Scientist: How does a nanobody grip a site where hydrophobic side chains and exposed strand backbone lie between charged loops? The target is a CENP-V/GFA domain-containing protein, and numbering is sequential along each chain, without an antibody scheme.

Target: MIKQVGDTQIREKHLASCHCGAVVLELYLPNGIVNPRRCNCSMCRRRGAIAASVPLAGLKILKGQDALRQYQFNTCTAKHFFCGNCGIYTHHQRRSNPAEFGYNLGCLEGVDPFLLGEIPVCDGVNHPSDHKATPTN

Starting nanobody: QVQLVESGGGLVQAGDSLRLSCAASGRTFIFYYEGWFRQAPGKERERVASILHYGNRIDYADSVKGRFTISRDNAKRTLYLQMNTLKPEDTAVYYCAAINYYGEIYWGQGTQVTVSS

Computed backbone of the complex, before any changes:
């Protein structure tokens, strides 16, 4: 878990937002940034975000519920949310752990994701949880 | 601890200009949100102008668009409101406000702007 990035401390209550300000999230982060990660799957490769994890109850939409758009693909198990005004991915419902959201660390206010150091890369092309769920189409 | 202090208010004639300043003191570097608000006697406080993400997005109330300009000097840690073509309807106490990365809200004590006919 990470409790400080550069000069920014990660507090129990922390804001995250899209680029244009239409979507604002409140994150409950009592253990700071948990499970920071990159993914090489088709979706994540294109958006390039570093994600972290938060329990479903730890993410509250303060503003912009009506601006959020949702995207799903393939098995339709993961839900990806982004701002309909500026296009910025904000959070997603995790496929591998549906009791959690992933959120875009680039949206976490005051946090520069390039200061996070080494971030693990999850293999989204050959993910162990995808082995039996590979589409037959 | 963060303190916001407004200055630059006063009594002016309709059509005049004023520039308000809001200086931030303490261990404040960057706010998520900064804005100017105003409250006329007997009315609710209203947003006049705002800056999000250190200048990423600027918004104005319809009543002040084209007349007021919000800006920030990062080196001086000062937020400005340039108010041109002032009208009697602009008479109010003007407050600066800021929101930090954690959602904590800071308000100044206000500066009076009075615009006479």
């Amino acid at each position: 878990m990470i409790k400080q990035v550069g000069d920014t401390q990660i507090r129990e209550k922390h804001l995250a937002s899209c680029h244009c300000g239409a979507v604002v999230l409140e994150l409950y982060l009592p253990n700071g940034i948990v499970n920071p990660r990159r993914c090489n799957c088709s979706m994540c490769r294109r958006r390039g975000a570093i994600a972290a994890s938060v329990p479903l109850a730890g993410l509250k939409i303060l503003k912009g519920q009506d601006a959020l758009r949702q995207y799903q693909f393939n098995t339709c198990t993961a839900k990806h949310f982004f701002c309909g005004n500026c296009g910025i991915y904000t959070h997603h419902q995790r496929r591998s752990n549906p009791a959690e959201f992933g959120y875009n660390l680039g949206c976490l206010e005051g946090v520069d994701p390039f200061l996070l150091g080494e971030i693990p890369v999850c293999d989204g092309v050959n993910h162990p949880s995808d082995h039996k769920a590979t589409p037959t189409n | 601890q963060v303190q916001l202090v407004e200055s630059g208010g006063g009594l002016v004639q309709a059509g005049d200009s004023l520039r308000l300043s809001c200086a931030a003191s303490g261990r404040t570097f960057i706010f998520y949100y900064e804005g100017w608000f105003r409250q006329a006697p007997g009315k609710e406080r209203e947003r006049v102008a705002s800056i999000l993400h250190y200048g990423n997005r600027i918004d104005y109330a319809d009543s002040v668009k084209g007349r007021f300009t919000i800006s920030r000097d990062n080196a001086k840690r000062t937020l400005y409101l340039q108010m041109n073509t002032l009208k009697p309807e602009d008479t109010a106490v003007y407050y600066c406000a800021a929101i930090n990365y954690y959602g904590e809200i800071y308000w100044g004590q206000g500066t009076q702007v009075t615009v006479s006919s």

Colleague: Every structure and binding change here is computed, not measured. Initially, binder Tyr32 and Tyr101 lie against target Leu15 and Glu109. The binder's CDR2 loop meets target Ser17 through Cys20, while its Tyr102 and Glu104 reach target Arg11. Each mutant is compared with its parent, the best design so far.

Scientist: Does predicted binding get better or worse with tyrosine 32 to phenylalanine plus tyrosine 101 to isoleucine?

Colleague: Better, by prediction, so this becomes the parent. In CDR1, Phe32 keeps target Leu15 and Glu109 and adds Ser17 and Val24; shedding the hydroxyl may suit that partly hydrophobic patch. In CDR3, Ile101 preserves the backbone hydrogen bond to target Leu15 and the packing against Glu109 and Gly110. Binder Asn56 loses contacts with target His19. This pair alone cannot apportion the credit.

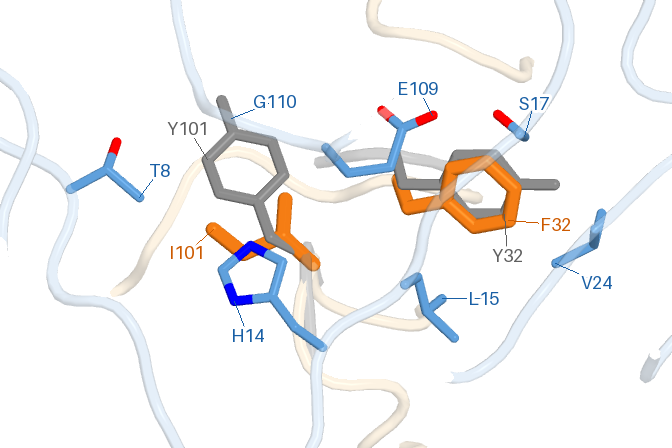
Tyrosine 32 to phenylalanine and tyrosine 101 to isoleucine near target Leu15, Val24 and Glu109, with old side chains gray, new ones orange and target residues blue. Each close-up shows one of several predicted models, with close polar atoms joined by dashes; the text counts only contacts that most of the models share.

Scientist: Is histidine 53 to glycine, with glycine 103 to leucine, expected to strengthen binding?

Colleague: No, predicted binding weakens. His53 hydrogen-bonds to target Ser17, Glu109 and the backbone of Cys18 and His19, and glycine keeps none of this. Leu103 adds packing against target Lys13, Leu15 and Glu26, and neighboring CDR2 residues gain hydrogen bonds, but apparently too little to compensate. Either substitution could contribute.

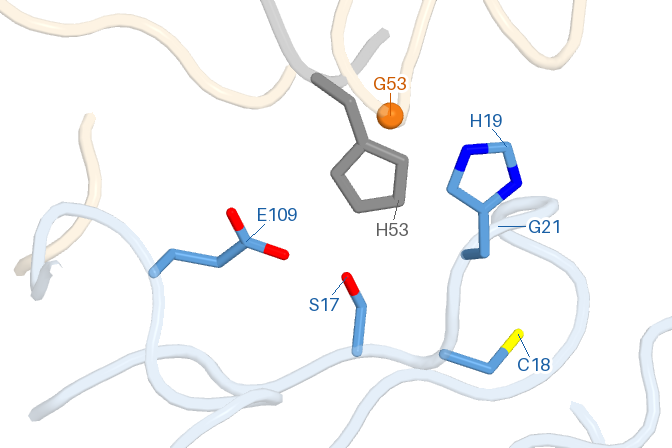
Histidine 53 to glycine beside target Ser17, Cys18, His19 and Glu109.

Scientist: How does modelled binding shift, if at all, with arginine 57 to phenylalanine?

Colleague: It is predicted to stay about level, so Arg57 remains. The ring keeps arginine's contact with target Cys20 and adds His19, while binder Tyr54 gains a hydrogen bond to target Glu109. Extra contacts need not mean tighter predicted binding.

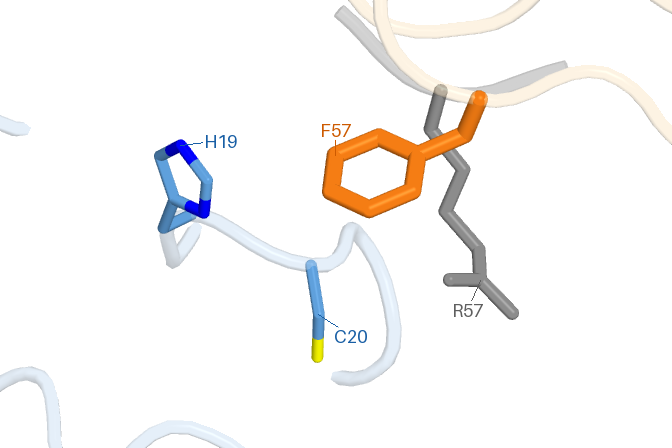
Arginine 57 to phenylalanine beside target His19 and Cys20.

Scientist: Is the effect of leucine 52 to tyrosine plus isoleucine 99 to leucine positive, negative or null?

Colleague: Negative for computed affinity. Position 52 goes from grazing target Cys20 and Gly21 to grazing Lys63, and Leu99 rests more fully against target Leu15. Meanwhile binder His53 loses its hydrogen bonds to target Ser17, Cys18 and Glu109, which may be the cost.

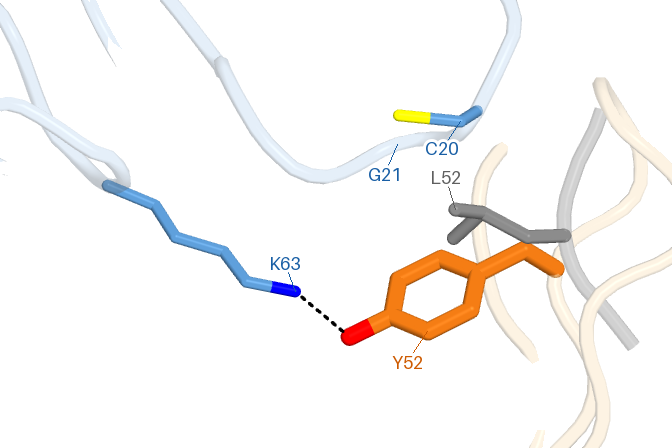
Leucine 52 to tyrosine near target Cys20, Gly21 and Lys63.

Scientist: Is tyrosine 102 to glycine worth synthesizing, judging by its predicted affinity?

Colleague: No, it is expected to bind far worse. Tyr102 hydrogen-bonds to the backbone of target Gln9 and lies against Gln9, Arg11 and His14. The mutant has no reliable predicted placement on the target, suggesting that this side chain is an anchor.

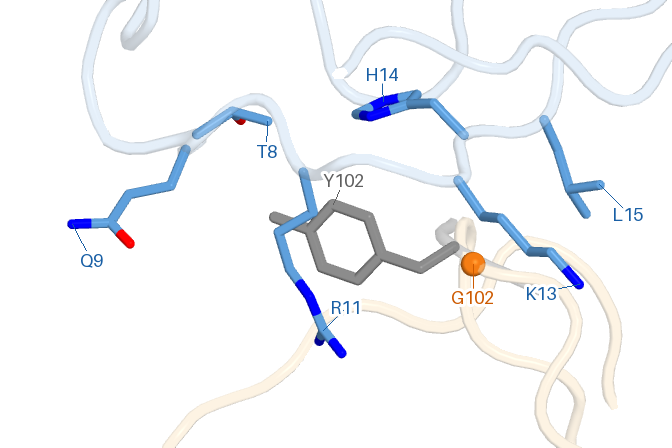
Tyrosine 102 to glycine, overlaid on the parent's pose, near target Gln9, Arg11 and His14.

Scientist: After tyrosine 54 to isoleucine and tyrosine 102 to isoleucine, does computed binding go down?

Colleague: Yes, predicted binding falls sharply, and the binding geometry becomes uncertain. Isoleucine side chains cannot make hydrogen bonds like those from Tyr54 to target Gly110 and Tyr102 to target Gln9. The glycine mutant points toward position 102, though both may matter.

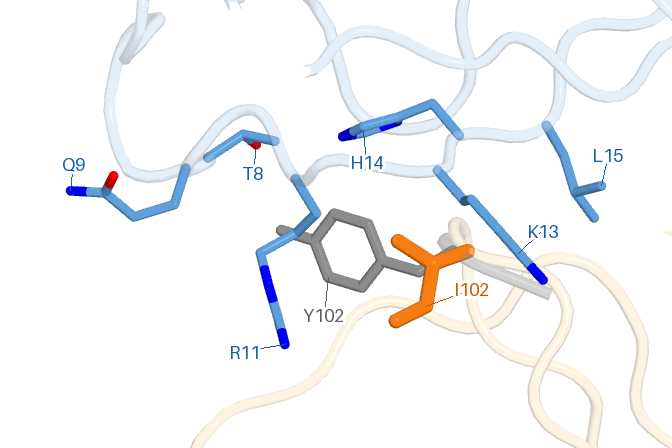
Tyrosine 102 to isoleucine near target Gln9, Arg11 and His14.

Scientist: Is modelled binding better or worse with isoleucine 99 to leucine plus glutamate 104 to leucine?

Colleague: Worse, in the prediction. Leu99 again settles against target Leu15, but Leu104 forfeits the salt bridge to target Arg11, and binder His53 loses its bond to the target's Cys18 backbone. The lost charge pair is a plausible cause, although Leu99 appears in both this and an earlier disfavored mutant.

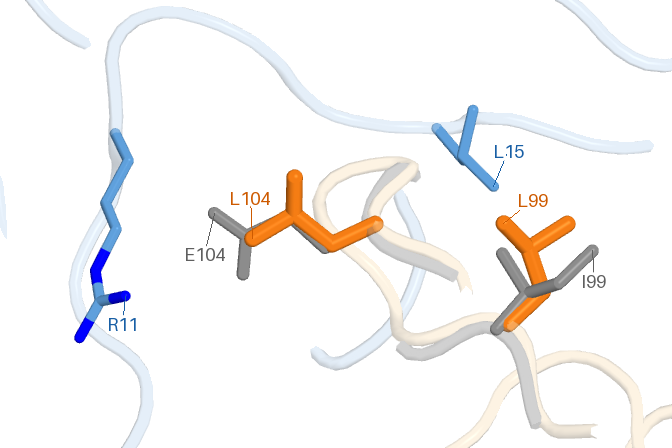
Isoleucine 99 to leucine and glutamate 104 to leucine with target Arg11 and Leu15.

Scientist: Is the mutant with isoleucine 99 to tyrosine and tyrosine 102 to phenylalanine expected to bind more strongly than the parent?

Colleague: No, modelled binding is far weaker, with no dependable arrangement of the complex. Phe102 keeps the ring but lacks a hydroxyl to offer target Gln9. Tyr99 also adds bulk where isoleucine only brushes target Leu15, so the hydroxyl's role is not isolated.

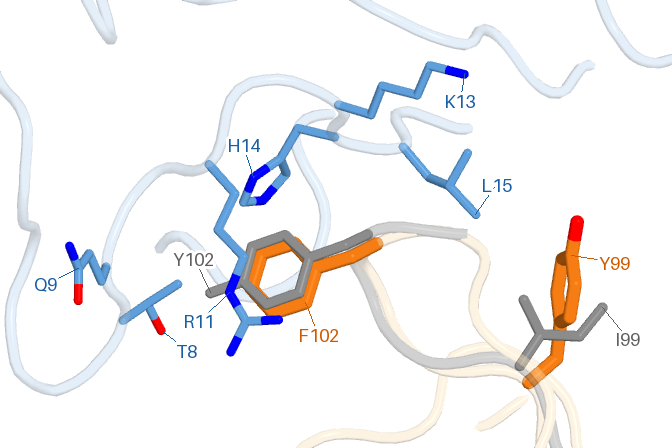
Isoleucine 99 to tyrosine and tyrosine 102 to phenylalanine near target Gln9, His14 and Leu15.

Scientist: Which way does predicted binding shift with phenylalanine 32 to arginine?

Colleague: Steeply downward, as computed. Arg32 gains a salt bridge to target Glu109 but abandons Leu15, Ser17 and Val24. Binder His53 also loses its bonds to target Ser17, Cys18 and Glu109. A charge pair seems a poor replacement for the ring's packing here.

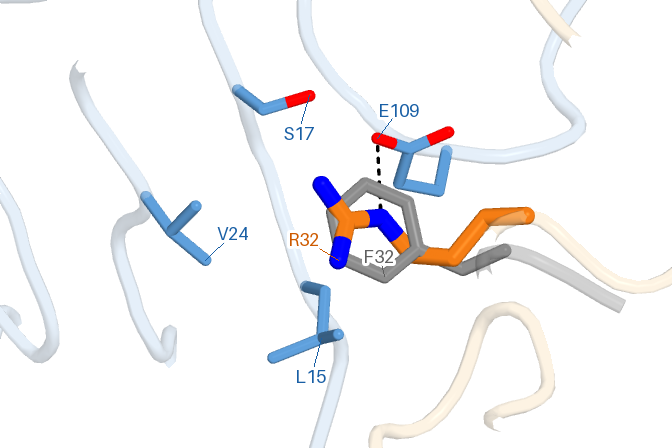
Phenylalanine 32 to arginine among target Leu15, Ser17, Val24 and Glu109.

Scientist: What is the effect of phenylalanine 32 to leucine on computed affinity?

Colleague: Strongly negative, by prediction. Leucine retains target Leu15 and Glu109 but misses Ser17 and Val24, and the same binder His53 bonds disappear. Hydrophobicity alone appears insufficient; the broad ring may both fill this patch and help position CDR2.

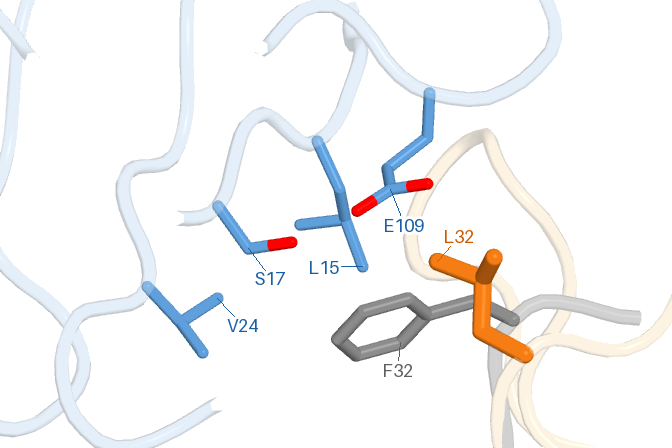
Phenylalanine 32 to leucine among target Leu15, Ser17, Val24 and Glu109.

Scientist: Would isoleucine 101 to glutamine be worth making?

Colleague: No, it is expected to bind worse. The backbone bond to target Leu15 and the contact with Glu109 survive, but position 101 lets go of target Gly110, which binder Ile30 now touches. A flexible polar side chain may fit this spot less snugly.

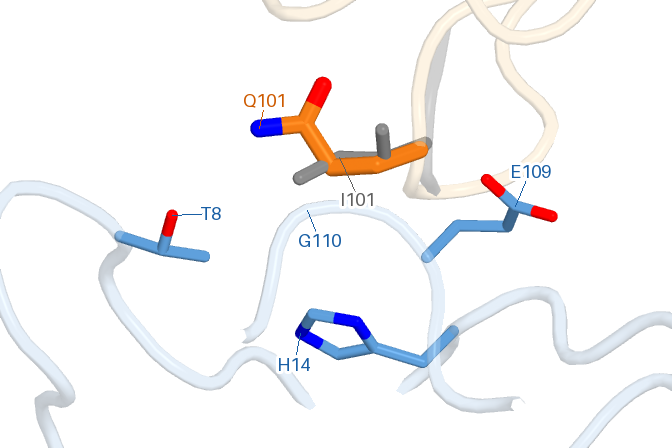
Isoleucine 101 to glutamine near target Glu109 and Gly110.

Scientist: Is binding expected to drop after tyrosine 102 to valine?

Colleague: Yes, predicted binding drops greatly, and no trustworthy placement emerges. Valine is presumably too short to cover target Arg11 and His14 as tyrosine does, and its side chain cannot hydrogen-bond to Gln9.

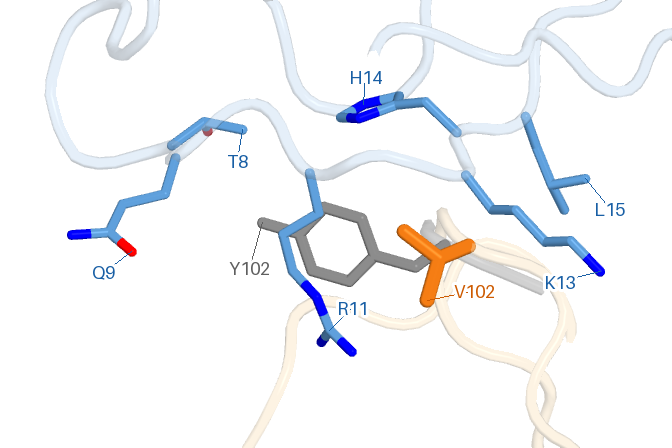
Tyrosine 102 to valine, overlaid on the parent's pose, near target Gln9, Arg11 and His14.

Scientist: With the reversion of isoleucine 101 to tyrosine, does predicted affinity improve or decline?

Colleague: It declines, as modelled. Both residues bond to the target's Leu15 backbone and touch Glu109 and Gly110, so the contacts don't explain it. The reversion does isolate a predicted benefit of Ile101 when Phe32 is present.

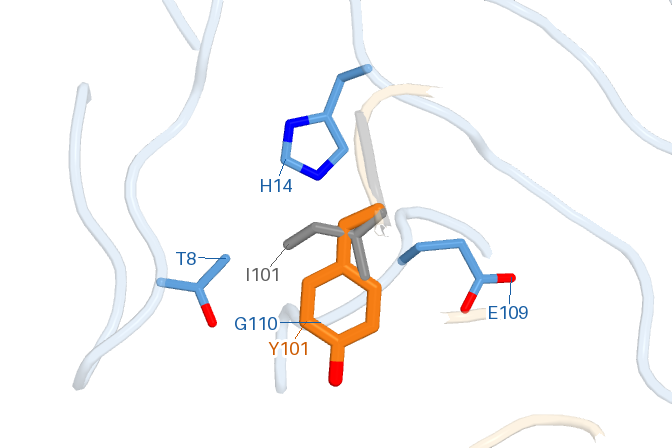
Isoleucine 101 to tyrosine near target Glu109 and Gly110.

Scientist: Does phenylalanine 29 to threonine plus tyrosine 102 to leucine bring stronger predicted binding?

Colleague: No, computed binding is much weaker, and the nanobody's position is uncertain. Phe29 has no lasting target contact, though it could support CDR1. Losing Tyr102's ring and its bond to target Gln9 is the likelier cause, given the other substitutions there.

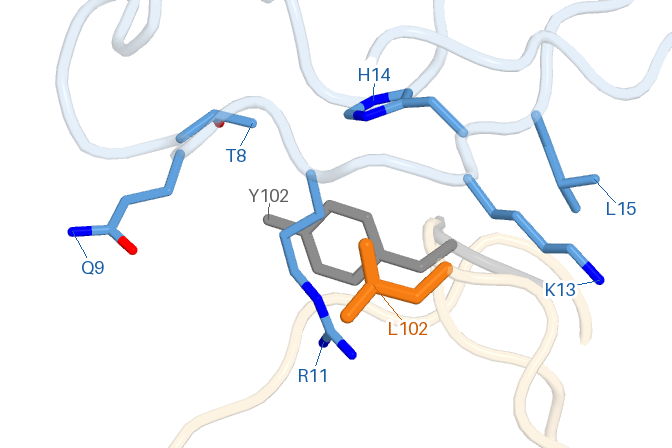
Tyrosine 102 to leucine, overlaid on the parent's pose, near target Gln9, Arg11 and His14.

Scientist: How does modelled binding shift with tyrosine 54 to arginine?

Colleague: Upward, by prediction, making this the new parent. Tyrosine's bond to the target's Gly110 backbone gives way to a salt bridge with Glu109 and hydrogen bonds to Ser17 and the His19 backbone. Binder Asn56 also gains bonds to target His19. The improvement comes although binder Arg57 nears the like-charged target Lys63 and binder His53 loses its bonds to target Ser17, Cys18 and Glu109. Long, positive and rich in donors, arginine seems to take over much of that histidine's role.

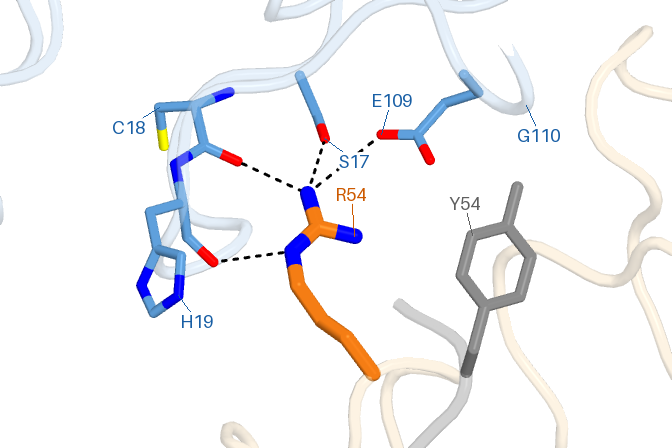
Tyrosine 54 to arginine beside target Ser17, His19, Glu109 and Gly110.

Scientist: Which design is best overall?

Colleague: The one carrying Phe32, Arg54 and Ile101. It is predicted to bind far better than the start, with moderate confidence in its interface.

Final nanobody: QVQLVESGGGLVQAGDSLRLSCAASGRTFIFFYEGWFRQAPGKERERVASILHRGNRIDYADSVKGRFTISRDNAKRTLYLQMNTLKPEDTAVYYCAAINIYGEIYWGQGTQVTVSS

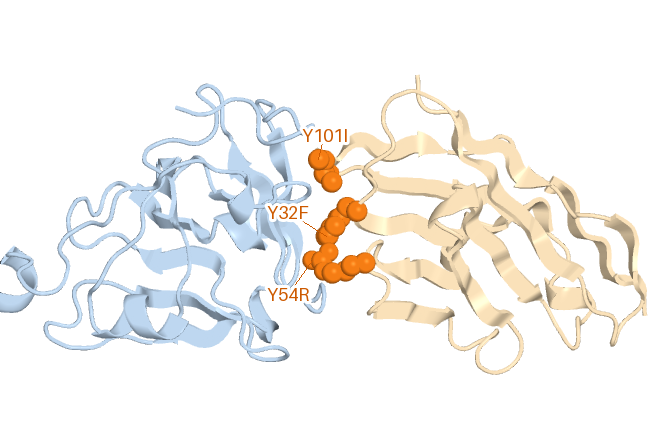
The final complex, with the target pale blue, the binder pale orange and side chains differing from the start as orange spheres.

Scientist: So what does this target want from a binder?

Colleague: The predictions favor Phe32's ring over target Leu15 and Val24, and Ile101 pairing its backbone with target Leu15 while packing against Glu109 and Gly110. They favor Tyr102 against target Gln9, Arg11 and His14, probably supported by the acidic Glu104. In CDR2, they favor hydrogen-bonding side chains, with Arg54 engaging target Ser17 and Glu109, and Asn56 meeting target His19.

They argue against replacing Tyr102, putting leucine or arginine at 32, or putting glutamine or tyrosine at 101. They also disfavor giving up CDR2's hydrogen bonds around target Ser17 unless another residue takes them over.